The starting design is a nanobody modelled against the bacterial antirestriction protein ArdR.

Target sequence: MQFKKKIADEFRQNERPDLKGGVVVIFENEVSGWMNELRDPQHWEPGCVAIDENNKMWLAVGGNPYDGAMEWRKIPEARIARK

Starting nanobody, numbered sequentially along the chain: QVQLQESGGGLVQAGGSLRLSCAASGSISDRYVMGWYRQAPGKEREFVAGIRWSGSTKYADSVKGRFTISRDNAKNTVYLQMNSLKPEDTAVYYCAVGRFFGLFSDGGTIAFNTYWGQGTQVTVSS

Predicted structure:
């Protein structure tokens, strides 16, 4: 999960700074796409992670690789509970 | 690596028909979606039709009822039957193959890791 945040930040800063907001979609360790807002889980295969500019993340779950995923499920953020 | 070879473009009168073909060489996962995009002069590339390995299809609203996409999984080939052609269908048509559902909308979705053909010209005259 931490590598996915780094991958998304590098994509937004270096590859496509013209794409504002939305979510970067990552499959394994490669950027697979971008959406202007979180939607359409069926367009992505299960296991894709969508990450927004605030580092909130969703996992594409359900379905299958052939028909796409059934939903975006929120991934709990790792809390920095270090005090 | 995947290479795509399109064929079937040409000049046709309005109301006519054309059939485009695209053969993919190399190994293609059965997870890949195959499809067609088009780009008219001065416009952005737009989605036309896509088909999953399972045979499930999607079409742009502008071509529904007139175009039919199909695929032959044994030959890794996708076809686009274009009927009732209109002058506004004039464009370079690109074959595409990608890991995700390649049914992109113009409304703010971009998918990467897609292989593209070189394009074939379709010209529909009045």
């Amino acid at each position: 999960m931490q590598f996915k945040k780094k991958i998304a930040d590098e994509f937004r800063q270096n590859e496509r700074p013209d794409l504002k907001g939305g979510v970067v979609v990552i499959f394994e360790n490669e950027v697979s796409g971008w959406m202007n807002e979180l939607r359409d889980p069926q367009h992505w295969e299960p296991g894709c992670v969508a990450i927004d500019e605030n580092n909130k993340m969703w996992l594409a779950v359900g379905g299958n690789p052939y028909d796409g995923a059934m939903e975006w499920r929120k991934i709990p953020e790792a809390r920095i509970a270090r005090k | 690596q995947v290479q795509l070879q399109e064929s079937g473009g040409g000049l046709v009168q309005a109301g006519g028909s054309l059939r485009l073909s695209c053969a993919a060489s190399g190994s293609i996962s059965d997870r890949y979606v195959m499809g067609w995009y088009r780009q008219a002069p001065g416009k952005e590339r737009e989605f036309v039709a896509g088909i999953r390995w399972s045979g499930s299809t999607k079409y742009a609203d502008s071509v529904k009822g007139r175009f039919t996409i199909s695929r032959d999984n044994a030959k890794n080939t996708v076809y686009l039957q274009m009927n009732s052609l209109k002058p506004e269908d004039t464009a370079v048509y690109y074959c595409a193959v990608g890991r995700f559902f390649g049914l992109f909308s113009d409304g703010g979705t971009i998918a990467f890791n897609t292989y593209w053909g070189q394009g074939t010209q379709v010209t529909v005259s009045s």

CDR3 supplies most of the interface. Its I110 and F112 pair backbones with the target's strand at W34 and S32, while R99, F100 and F101 meet target F27 and H43 to E45. Binder R31 and R99 both form salt bridges to target E45, and binder D30 and R52 reach the target loop around Y66. All structures and shifts in binding described here are computed, and none has been checked by experiment. Each step alters the baseline, the best design so far.

What do R52Y, R99G and T109F do together? They are predicted to weaken binding. The model cannot place this variant reliably, so its contacts are unknown. Losing R99's salt bridge to target E45, or T109's hydrogen bond to target R39, could contribute.

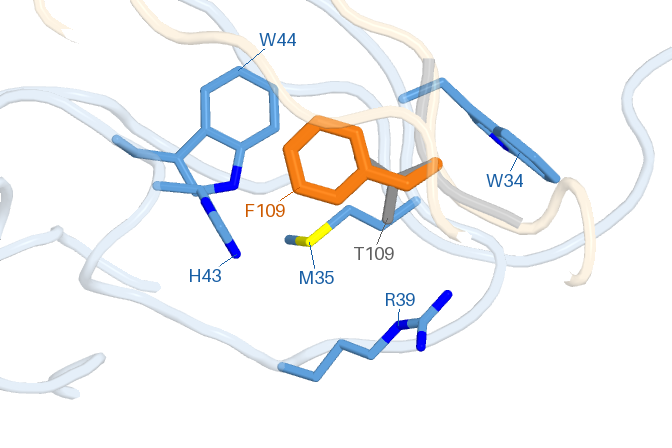
T109F near target M35 and R39, with the old side chain gray, the new one orange and target residues blue. Here and below, any dashes link polar atoms that lie close in one sampled model; some don't hold up in repeat predictions, and the text doesn't count them.

How does the design fare with R31E, S105W and T109Y? It is less likely to bind, by the model, and has no dependable pose. Position 31 turns negative where it paired with target E45, so repulsion is plausible, though the added aromatic bulk in CDR3 may also matter.

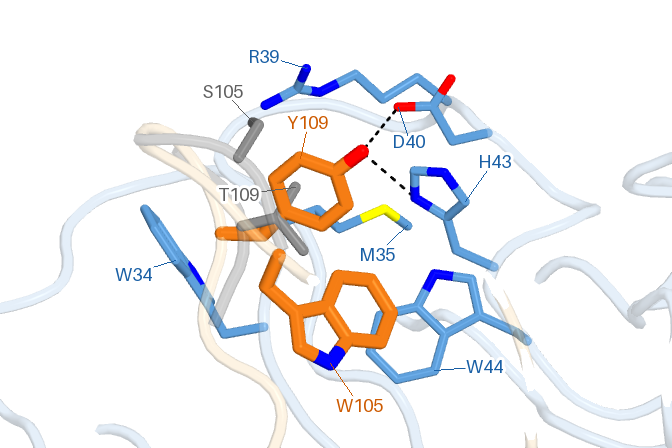
T109Y and S105W with target M35, R39 and H43.

What follows from R99K, F101T and L103I? Binding is predicted to weaken, and the placement becomes uncertain. Lysine keeps the charge that suited target E45, but lacks arginine's broad, flat tip. It may be an imperfect substitute, or the branched side chains may disturb CDR3 near target H43.

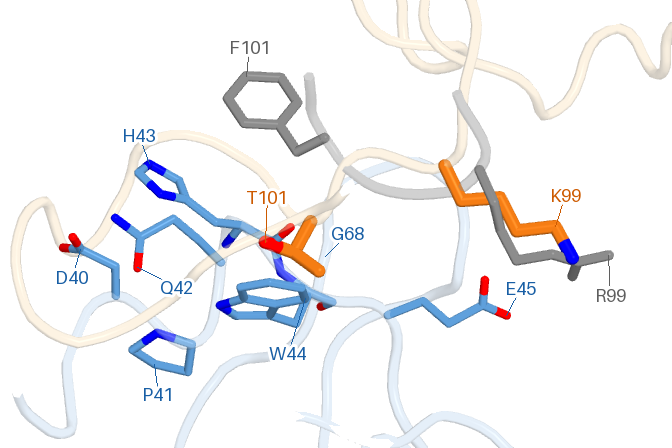
F101T and R99K near target H43 and E45, with the variant laid onto the earlier design's pose.

What about F100Q, T109S and I110N? This variant is predicted to bind more weakly. No trustworthy pose emerges, but all three changes remove nonpolar surface that rested on the target: F100 on W44, T109 on M35, and I110 on L19 and W34.

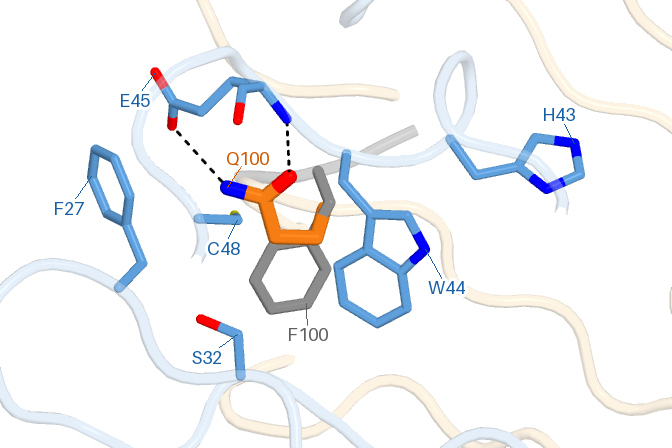
F100Q beside target F27 and W44.

Where do D30S, K58I and N113D leave the design? Predicted binding is about unchanged, and the baseline stays. Position 30 gives up its hydrogen bond to target Y66, position 58 its faint touch on target H43, and position 113 its bond to the target's V31 backbone. These contacts appear dispensable.

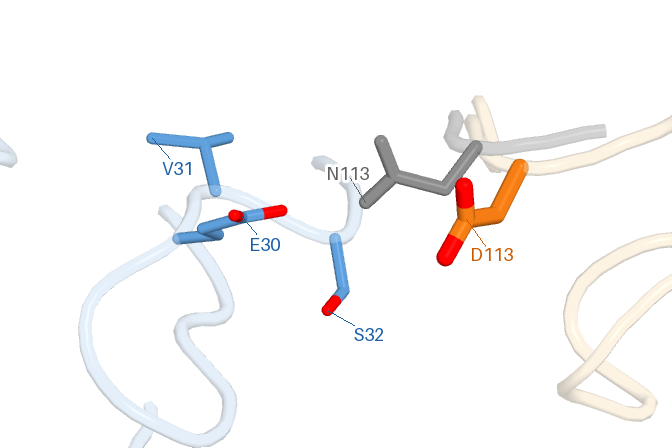
N113D beside target E30, V31 and S32.

What is the effect of R31D, R99E and F100Y? The model makes binding less likely and settles on no clear pose. Both arginines that paired with target E45 become acidic, which probably replaces attraction with repulsion. The tyrosine's own effect cannot be separated.

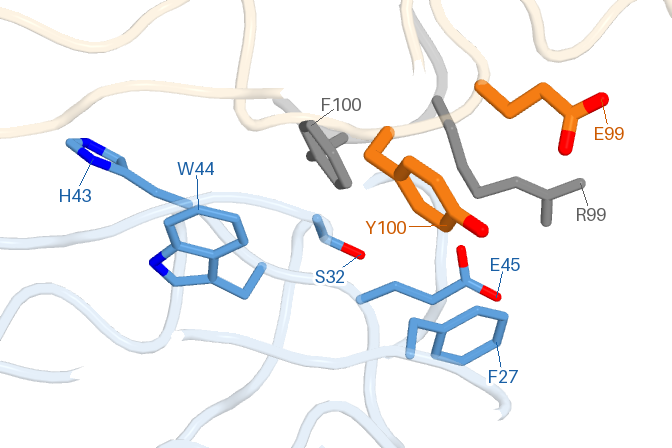
F100Y and R99E with target F27, W44 and E45.

How do L103D, I110N and N113S play out? They are predicted to weaken binding, leaving the pose unresolved. L103 only grazed target H43, and N113's bond seemed expendable earlier. Suspicion therefore falls on putting a polar asparagine where I110 covered target L19 and W34.

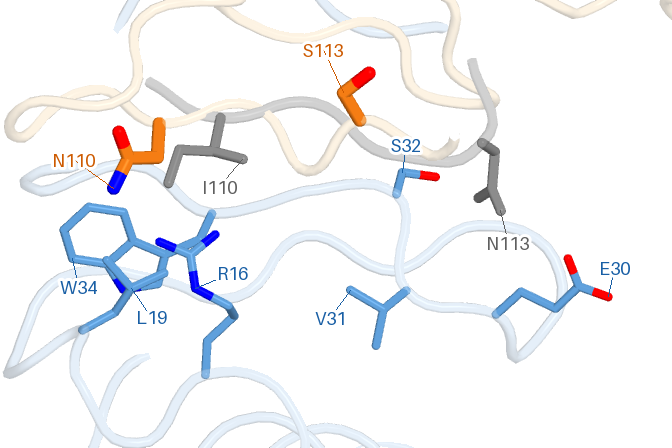
I110N and N113S near target L19, V31 and W34.

What happens with R31M, R99D and F112S? Weaker binding is predicted, without a reliable pose. The changes remove both positive partners of target E45 and the ring that lay against target F11 and V31 to G33. Either loss could be responsible.

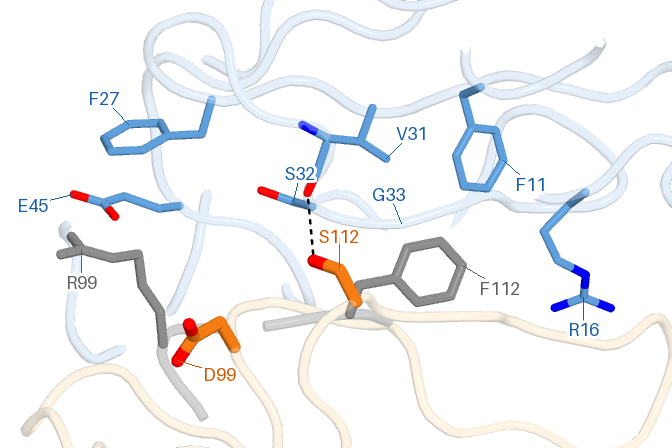
F112S and R99D with target F11, F27 and E45.

What comes of F100H, F101W and T114V? The design is predicted to bind more tightly, and becomes the baseline. Binder H100 keeps the contact with target W44, adds F27, S32 and E45, and hydrogen-bonds to S32, as a ring with polar nitrogens can. Binder W101 retains its backbone bond to target H43 and now packs against it too. V114 makes no lasting contact, while binder S54 gains a bond to target D67. The two new rings probably help, though neither is tested alone.

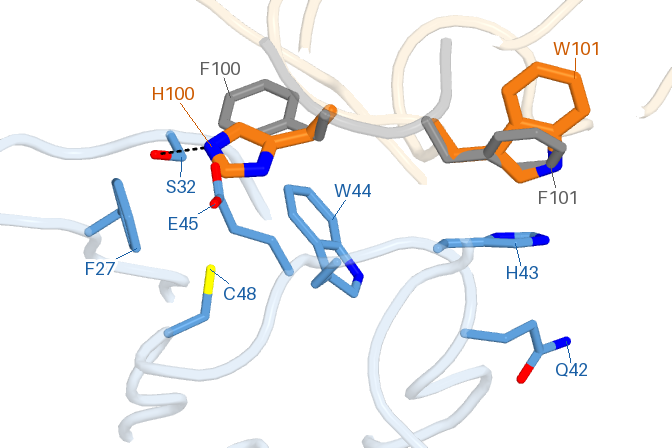
F100H and F101W among target F27, S32, H43 and W44.

How does this baseline respond to D30S, W53G and G102A? It is predicted to bind much more tightly, and all three changes carry forward. Binder A102 keeps the backbone bond to target H43 and adds a methyl group against target W44, plausibly filling a small gap. Positions 30 and 53 draw back from target Y66, and binder H100 stops packing on target E45. The alanine is the likeliest contributor, but it is not isolated.

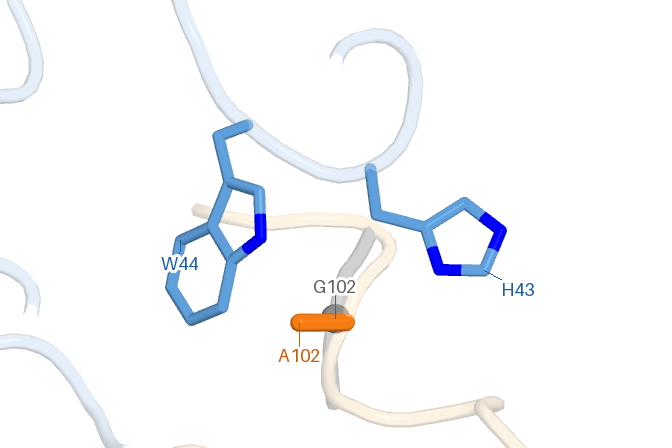
G102A beside target H43 and W44.

What do S54T, R99H and G108L bring? They are predicted to weaken binding greatly. Binder H99 still meets target F27 but makes no salt bridge to E45, and T54 loses the bond to target D67. Binder S105 also loses a bond to target H43. L108 keeps its backbone bonds and adds packing on target N36, which apparently cannot compensate.

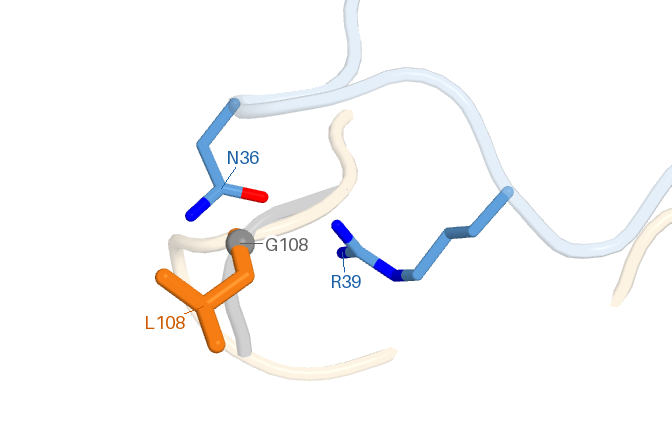
G108L next to target N36 and R39.

And R99Q, W101S and G108E? By the model, the design is far less likely to bind. Neutral Q99 only brushes target F27 and E45, and S101 is left with just the backbone bond to target H43. Binder S105 and N113 lose their hydrogen bonds. E108 gains contacts with target W34 and N36, but the lost charge pair and ring packing may count for more.

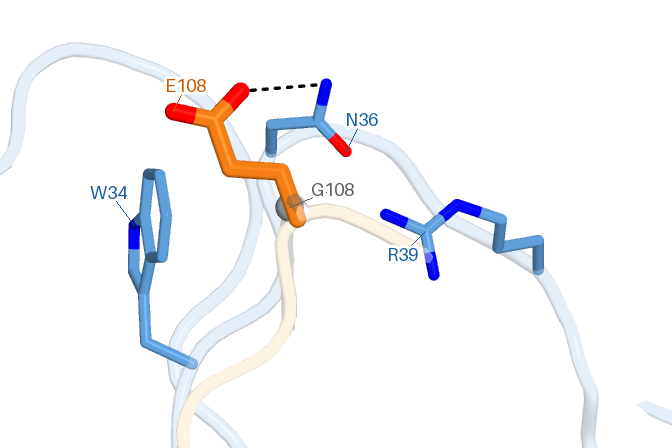
G108E with target W34, N36 and R39.

What results from G53W, H100N and D106E? Predicted binding hardly moves, so the baseline is kept. Binder W53 packs on target Y66, and E106 has no steady contact. N100 gives up target F27 and S32 but stays against W44 and bonds to the E45 backbone. A ring may thus be optional at 100, and removing W53 probably did not drive the earlier gain.

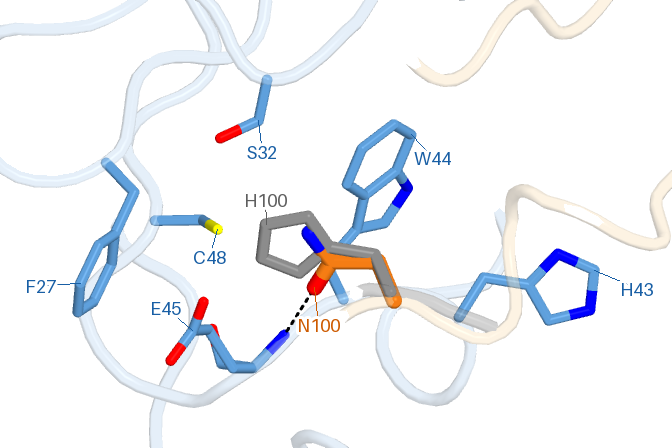
H100N among target F27, S32, W44 and E45.

How do W101F, A102G and I110K affect the design? Much weaker binding is predicted. Binder F101 still packs on target H43, but G102 no longer touches W44, and binder R31 and R52 lose contacts with target Y66 and D67. K110 keeps isoleucine's contacts, yet brings a charge to the nonpolar target L19 and W34, which may be costly.

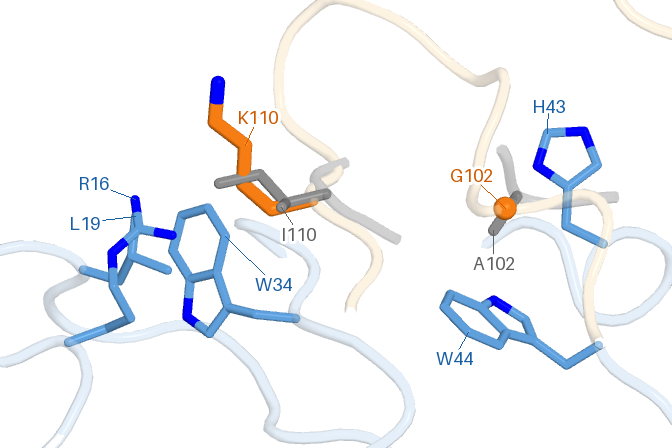
I110K and A102G with target L19, W34 and W44.

What if H100T accompanies W101F and A102G? This too is predicted to weaken binding sharply. Binder T100 keeps only target W44, G102 just grazes target H43, and binder S54 and S105 lose hydrogen bonds. F101 spreads onto target Y66 and G68 without rescuing the result. Since I110 is intact here, the two reversions shared with the previous step look important, though T100 may contribute.

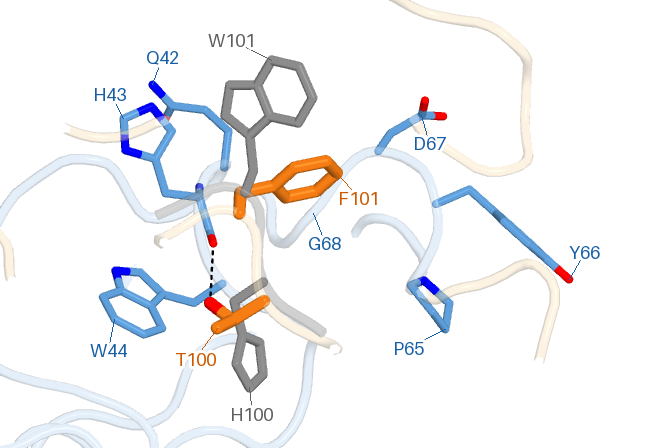
H100T and W101F near target H43, W44 and Y66.

What is the result of S30Y, R52K and F112M? The variant is predicted to bind far more weakly. Binder Y30 gains packing and a hydrogen bond on target Y66. K52 keeps the bond to the target's D67 backbone but loses the one to Q42 and the packing on D67, perhaps because lysine cannot bridge as arginine does. M112 touches the same residues as phenylalanine, so the contacts reveal no cost from losing that ring.

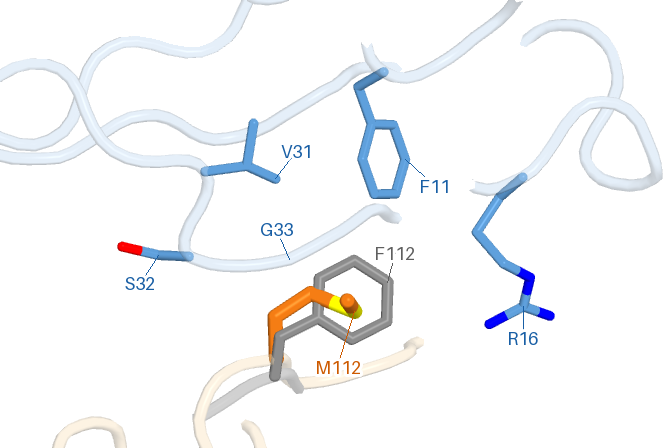
F112M against target F11, V31, S32 and G33.

The best design overall comes from the tenth step and carries D30S, W53G, F100H, F101W, G102A and T114V. Its modelled interface is confident, and it is predicted to bind much more tightly than the start.

Best sequence: QVQLQESGGGLVQAGGSLRLSCAASGSISSRYVMGWYRQAPGKEREFVAGIRGSGSTKYADSVKGRFTISRDNAKNTVYLQMNSLKPEDTAVYYCAVGRHWALFSDGGTIAFNVYWGQGTQVTVSS

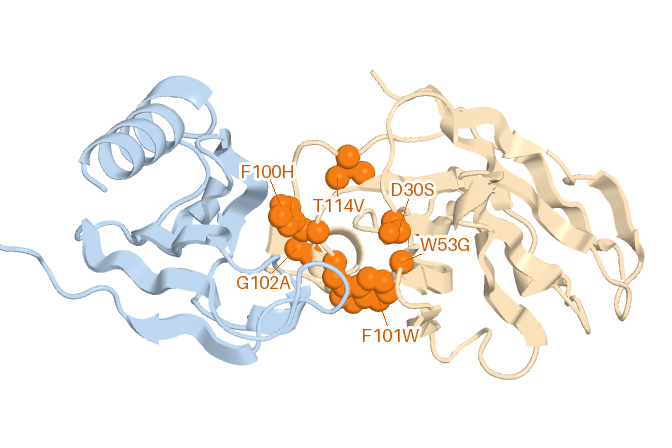
The final complex, with the target pale blue, the binder pale orange and side chains that differ from the start as orange spheres.

The predictions favor a CDR3 that pairs backbones with the target at S32, W34, N36 and H43 and covers the surfaces nearby. That means tryptophan at binder 101 against target H43, alanine at 102 against W44, and histidine or perhaps asparagine at 100. They also favor keeping nonpolar I110 on target L19 and W34, F112 by target F11, and T109 between target M35 and R39. Arginine is preferred at binder 31 and 99 for target E45, and at 52 for the target's Q42 and D67 backbones.

Binder positions 30, 53, 58, 106 and 113 look more tolerant. The changes to avoid, inferred from combinations, are replacing those arginines, especially with acids near target E45, putting polar or charged groups at 110, and shrinking 101 or 102. Extra contacts from larger side chains at 30 or 108 do not make up for the accompanying losses in these predictions.